# Reshaping a minibinder for a peptidase C39 domain

The target, a peptidase C39 domain-containing protein from Desulfovibrionaceae: MVMERVIQENATGCGLACVAMVARVPYAEVRSLAVEHLGFDSIGPFYTDLDDLRYMLDWYGYGVLRWTPFKSYDSVSPLCVLEIERSGIYNHWVLLIKCALDRYVLDPFPDVKTERRRDWWRLRPISYANIIKL

The starting 66-residue minibinder: MKIYKILKKIYKKIKKYLQKIEKQLEKQRKNGGSDDGKLSKKTIKKFMFLVKIRKKINRYLRKNKD

Predicted complex (target, then binder):
Amino acid sequence: MVMERVIQENATGCGLACVAMVARVPYAEVRSLAVEHLGFDSIGPFYTDLDDLRYMLDWYGYGVLRWTPFKSYDSVSPLCVLEIERSGIYNHWVLLIKCALDRYVLDPFPDVKTERRRDWWRLRPISYANIIKL
Amino acid sequence: MKIYKILKKIYKKIKKYLQKIEKQLEKQRKNGGSDDGKLSKKTIKKFMFLVKIRKKINRYLRKNKD
């Protein structure tokens, strides 16, 4: 499974970017879906909760399983969305991918310089939802 | 319809507030995450709550637009 990192195009757009990465569609297409079907204003903000993520991923044929407090990277599925705690701002959404010999995060935040973050132990995940192909 | 007009006014006020906060967030991002201009936990909770409320109002306005 090869996923391409999508960089969020709006300050609050990390959830939209995660959907774009999973669905392999342009970020702007996911943003349009959110505006047209989820009641988002076209100029933002685009902060997404789990219901928003579930709707958008379901639109593209992906199931988002039960929202679960994070305990360890060993207990999550090969593909999940992580909620990352960030000091002094709203929490951040990233995508975790686990392969046979690799484990990395695709972080849509534009200040992250690395295409695939392999320093995942430095993140502060507080919750996650596993993603499955429907 | 009086309810539609009232909600439209509320939507516009919420929209203005949320745009101001998003500008602050983008300004903070561009400044390299400086502590200057960081939002309080109370403001972040208010922001997240109003995002949800605005979405609900917008759905109602779209359904009842003639």

The site is mostly loops. The binder's two helices lie across the target stretch from Val35 to Tyr47, with further contacts around Ala11, Tyr90 and Pro110. Every structure and binding effect here is computed, with none measured in a lab. Each candidate is compared with its parent, the best design so far.

## R29Q

Q: A colleague thinks R29Q weakens binding. Do the predictions agree?

A: No, predicted binding is comparable, so the parent stays. In the binder's first helix, Arg29 forms a salt bridge with target Asp111. Gln29 instead hydrogen-bonds to the backbone of target Ala11, which may offset the loss.

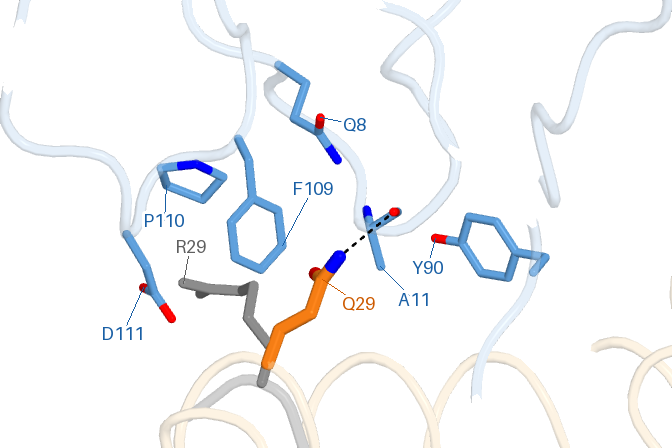
R29Q near target Ala11, Phe109 and Asp111, with the old side chain gray, the new one orange and target residues blue. The close-ups each come from a single predicted structure, whose polar contacts are dashed; only those that persist from model to model count as bonds in the text.

## R59I

Q: Would R59I outcompete the parent for the target?

A: Plausibly yes: predicted binding improves, and this becomes the parent. In the second helix, Arg59 touches target Leu38 and hydrogen-bonds to the His37 backbone. Ile59 rests against target Gly39. Glycine leaves its backbone exposed, which may suit a compact, nonpolar neighbor.

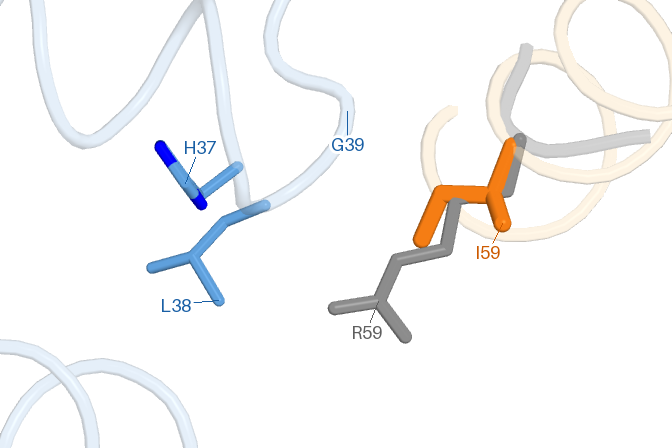
R59I beside target His37, Leu38 and Gly39.

## F47I

Q: Good or bad for binding: F47I?

A: Good, in the model, and it is carried forward. The second helix's Phe47 lies against target Thr12 and Pro45, whereas Ile47 meets target Tyr47. The first helix's contacts also rearrange, with binder Glu26 reaching target Asn10. The smaller side chain may let the helices settle more comfortably.

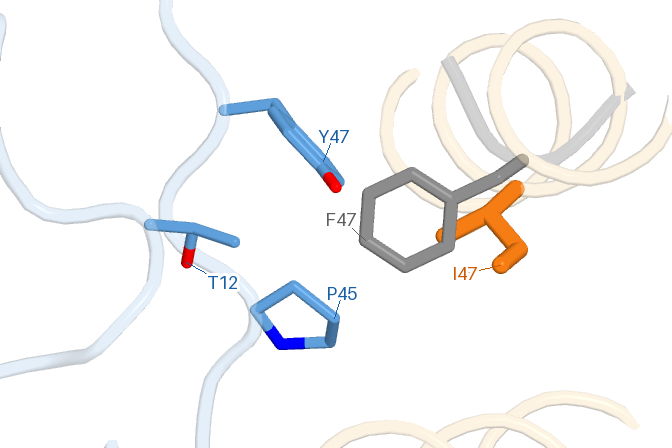
F47I with target Thr12, Pro45 and Tyr47.

## D35S

Q: Is my colleague right that D35S binds more poorly?

A: No, computed binding is similar, and the parent stands. Asp35, in the binder's connecting loop, has no lasting target contact, while Ser35 touches target Phe109. Binder Lys41 loses its salt bridge with target Glu85, so gains and losses may cancel.

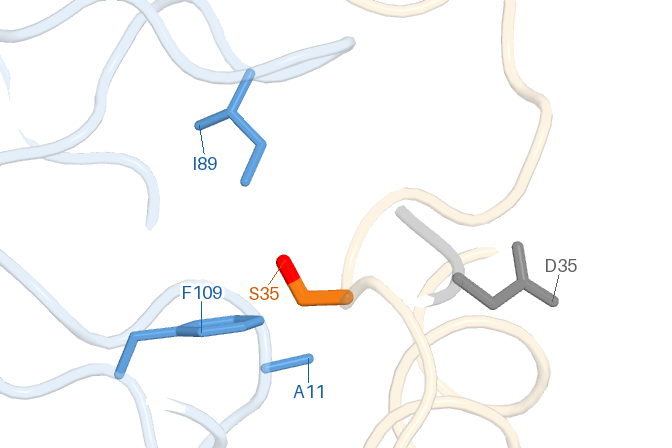
D35S near target Ala11, Ile89 and Phe109, with the old binder overlaid on the new pose.

## Y11F + E22K + E26L

Q: Would Y11F + E22K + E26L beat the parent?

A: No, it is predicted to lose badly. In the parent's first helix, Tyr11 hydrogen-bonds to target Asp41, Glu22 touches target Gly44 and Pro45, and Glu26 hydrogen-bonds to the target's Ala11 backbone. Phenylalanine and leucine side chains cannot make those bonds, and lysine reverses a charge. The candidate has no reliable pose, so its contacts are unknown.

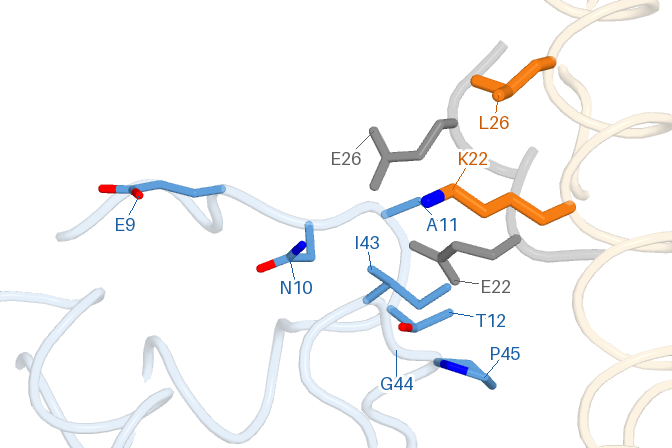
E22K and E26L near target Asn10, Ala11, Gly44 and Pro45.

## K15Q + E22H + E26S

Q: How does K15Q + E22H + E26S affect binding?

A: Very badly, by prediction. These first-helix changes remove the charge that pairs Lys15 with target Asp41 and replace the same two glutamates. Again the model cannot place the binder with confidence. The glutamates are shared suspects, but neither is tested alone.

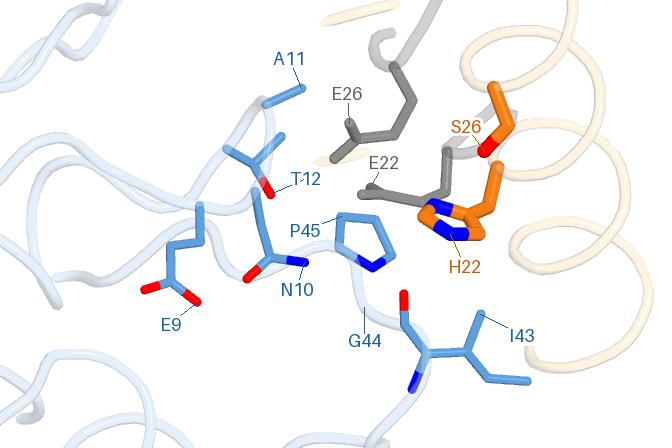
E22H and E26S near target Asn10, Ala11, Gly44 and Pro45.

## L25I + R29M + G33A

Q: My colleague expects weaker binding from L25I + R29M + G33A. Is that fair?

A: Yes, predicted binding drops. Ile25 sits closer than leucine to target Ala11, Thr12 and Tyr47, and Met29 keeps arginine's contacts with Ala11 and Pro110. But the binder loses backbone hydrogen bonds from loop residue Gly33 to target Asp111 and from Glu26 to target Ala11. The added packing may not repay that cost.

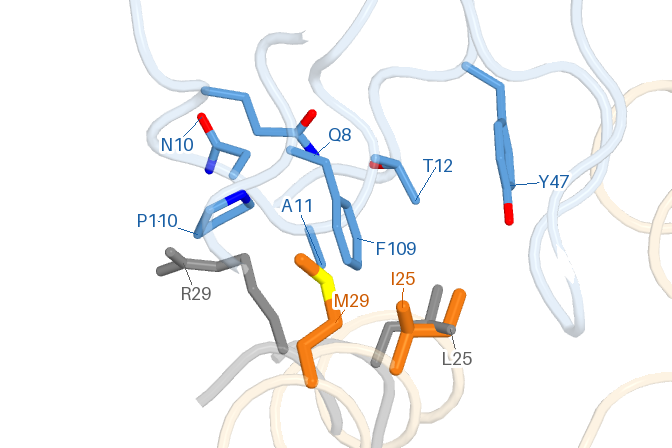
R29M and L25I with target Ala11, Thr12, Tyr47 and Pro110.

## E26D + D36K + R62K

Q: Could E26D + D36K + R62K displace the parent?

A: Probably not, as modelled binding is weaker. Binder Asp26 only grazes target Ala11, losing glutamate's hydrogen bond. In the second helix, Arg62 bonds to the backbones of target Val35 and Glu36, while Lys62 keeps only Val35. Binder loop position 36 has no stable contact either way. Shorter reach is a plausible culprit.

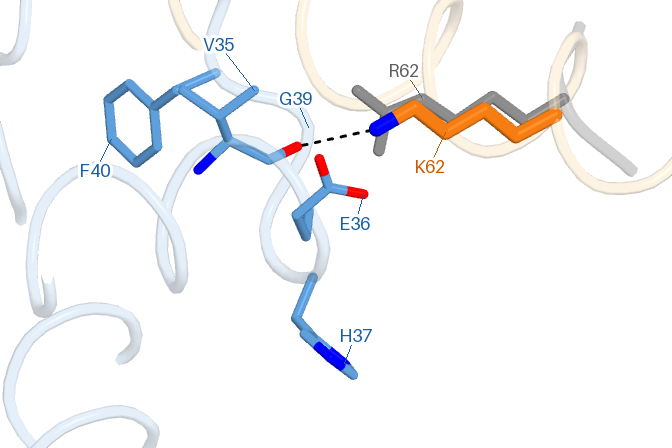
R62K beside target Val35 and Glu36.

## K15L + G33R + D36E

Q: Good or bad for binding: K15L + G33R + D36E?

A: Bad, by a wide predicted margin. Binder Leu15 still touches target Asp41 but cannot form lysine's salt bridge. Neither new loop residue settles against the target, and the bonds from binder positions 33 and 26 vanish again. Any of these losses could contribute.

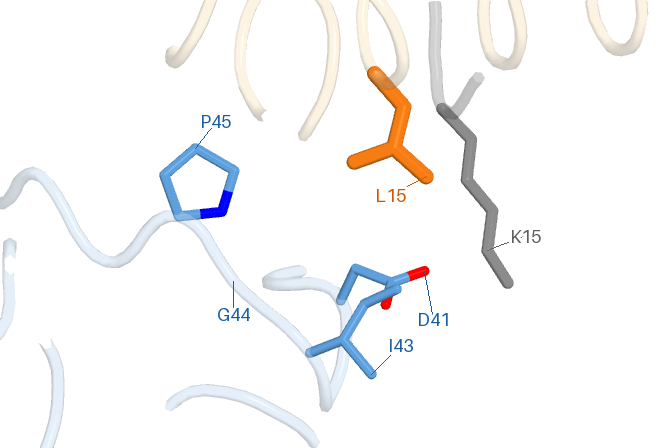
K15L with target Asp41 and Ile43.

## I44V

Q: Does I44V weaken binding, as my colleague suspects?

A: No, the predictions are comparable, so the parent remains. The second helix's Ile44 only brushes target Tyr47 and Tyr90, while Val44 nestles against both. Either branched, nonpolar side chain appears acceptable beside these rings.

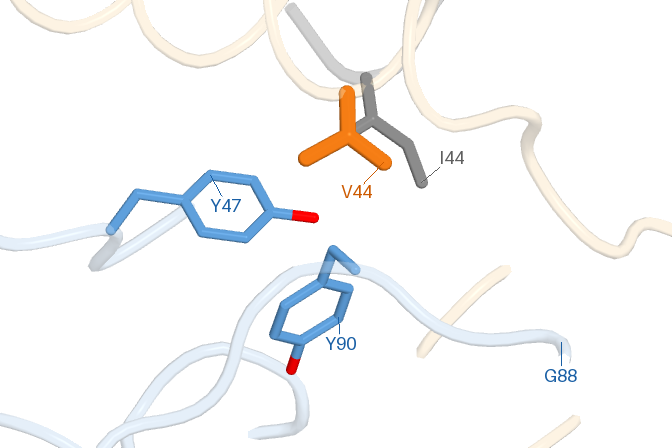
I44V near target Tyr47, Gly88 and Tyr90.

## M48R

Q: Would M48R outcompete the parent?

A: No, it is expected to lose. Met48, in the second helix, fits against target Tyr47, Tyr90 and Asn91. Arg48 keeps Tyr47 and hydrogen-bonds to the Asn91 backbone, but leaves Tyr90. This aromatic patch seems to prefer a flexible, uncharged partner.

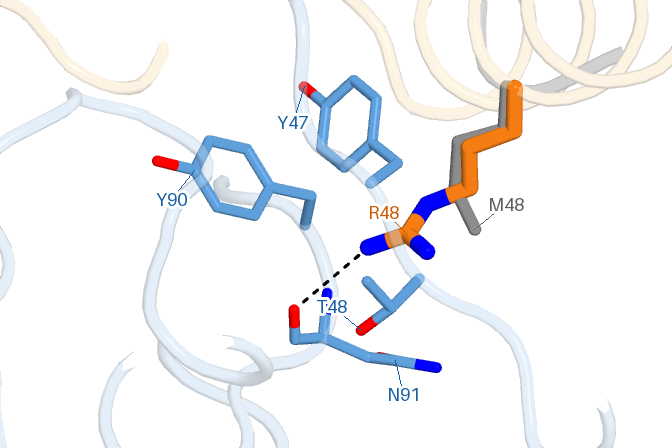
M48R with target Tyr47, Tyr90 and Asn91.

## K12P + R54Q + K55R

Q: Does K12P + R54Q + K55R help or hurt binding?

A: It helps, in the model, and all three changes join the parent. In the second helix, Arg55 keeps lysine's salt bridge with target Asp52 and its packing against Gly39 and Phe40, adding a hydrogen bond to the Leu38 backbone. Gln54 gives up arginine's bond to the target's Gly44 backbone. First-helix position 12 has no lasting contact as lysine or proline. Arg55 is a tempting explanation, but no candidate isolates it.

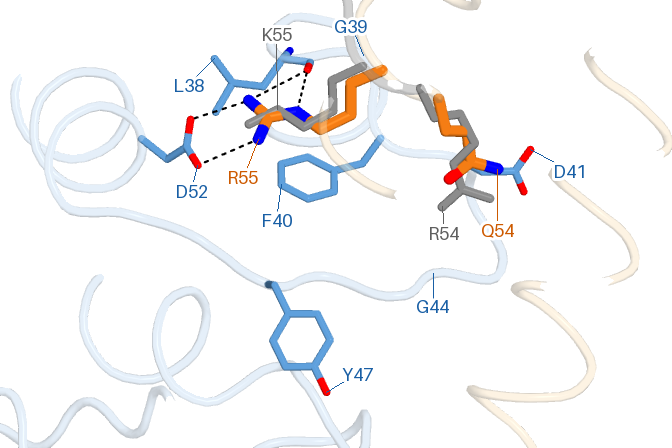
K55R and R54Q with target Leu38, Phe40, Gly44 and Asp52.

## Q19G + R55A + I59Y

Q: A colleague bets that Q19G + R55A + I59Y binds more poorly. Would you agree?

A: Yes, predicted binding is far weaker, with no dependable pose. Binder Gly19 lacks the side chain that touched target Ile43, Ala55 cannot pair with target Asp52, and Tyr59 brings a bulky ring where isoleucine met target Gly39. Their separate effects are unknown.

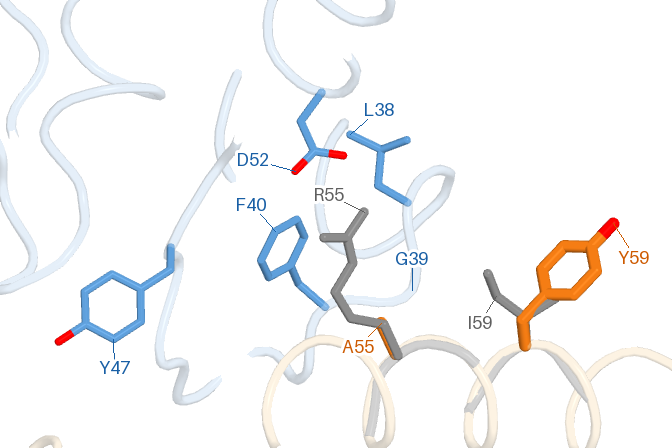
R55A and I59Y near target Gly39, Phe40 and Asp52, with the candidate overlaid on the parent's pose.

## D66N

Q: Would D66N win out over the parent?

A: Plausibly not; the model has them evenly matched, and the parent stays. The binder's C-terminal residue makes no persistent target contact in either form, so its charge probably matters little.

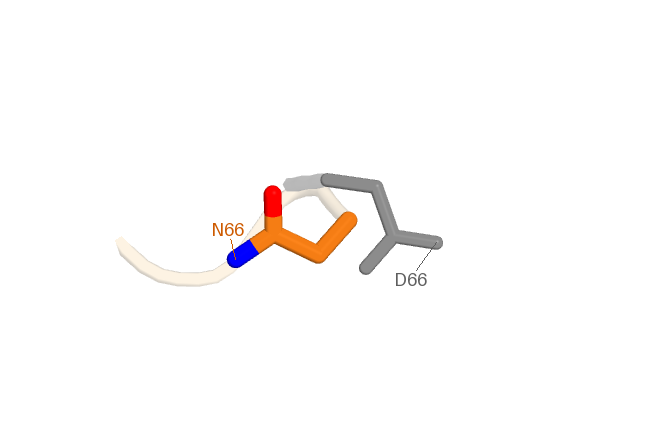
D66N, with no target residue close enough to draw.

## Y11K + Q54H + R55P

Q: Good or bad for binding: Y11K + Q54H + R55P?

A: Very bad, according to the prediction. Binder Lys11 loses tyrosine's bond to target Asp41, which His54, like glutamine, merely grazes. Pro55 still touches target Gly39 and Phe40 but loses the Asp52 salt bridge and the Leu38 hydrogen bond. The binder also shifts position, perhaps because proline strains its helix.

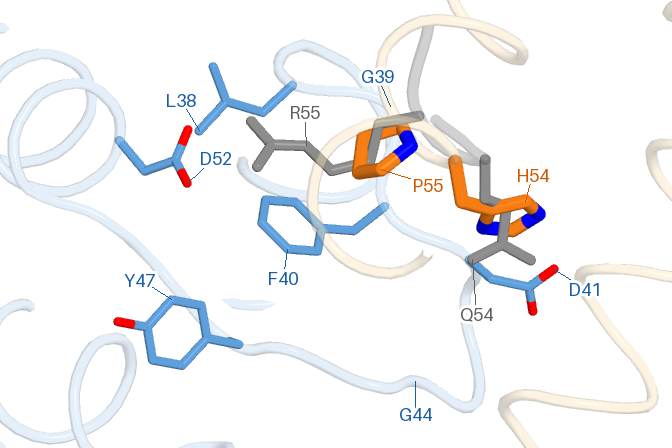
R55P and Q54H with target Gly39, Phe40, Asp41 and Asp52.

## K15Y

Q: Is my colleague right to expect poorer binding from K15Y?

A: Yes, computed binding falls, and the parent is kept. Binder Tyr15 touches target Asp41 but loses lysine's salt bridge and its contact with Ile43. Binder Tyr11 also lets go of Asp41. This lone change suggests that position 15 benefits from a positive charge, consistent with the glutamine and leucine candidates.

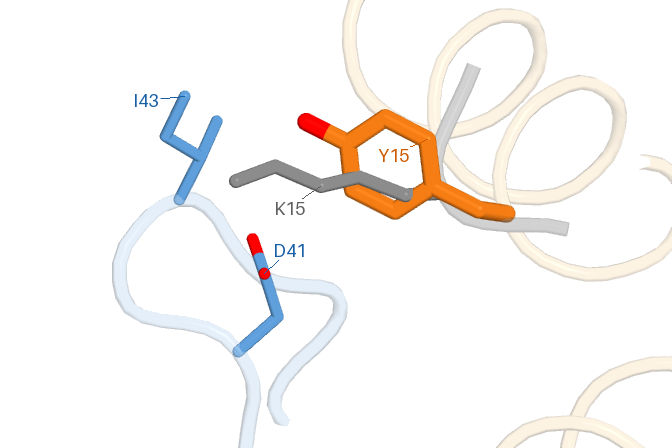
K15Y beside target Asp41 and Ile43.

## The resulting design

The best design carries K12P + F47I + R54Q + K55R + R59I: MKIYKILKKIYPKIKKYLQKIEKQLEKQRKNGGSDDGKLSKKTIKKIMFLVKIQRKINIYLRKNKD

It is predicted to bind far better than the start, with a confidently modelled interface.

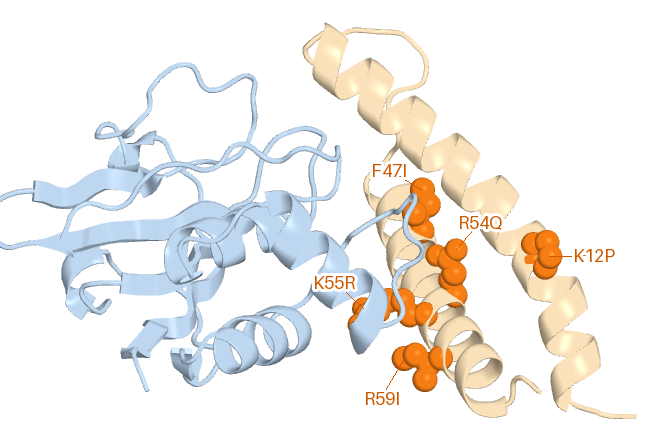
The final complex, with the target pale blue, the binder pale orange and side chains that differ from the start as orange spheres.

## What this target wants

The predictions favor positive partners for the target's acids: binder Lys15 for Asp41, supported by Tyr11, and Arg55 for Asp52. They also favor long polar side chains that reach the target's backbone, with binder Glu26 at Ala11 and Arg62 at Val35, while Glu22 bonds to target Thr12. Apart from Lys15, that evidence comes from combined changes.

Single changes favor nonpolar side chains of moderate size: binder Ile47, Ile59 against target Gly39, and Met48 and Ile44 or Val44 beside target Tyr47. Binder positions 29, 35 and 66 tolerate the lone substitutions tried.

The models argue against charging position 48, removing the positive charge at 15 or 55, or giving up the hydrogen bonds from Glu26 and Gly33 for extra packing.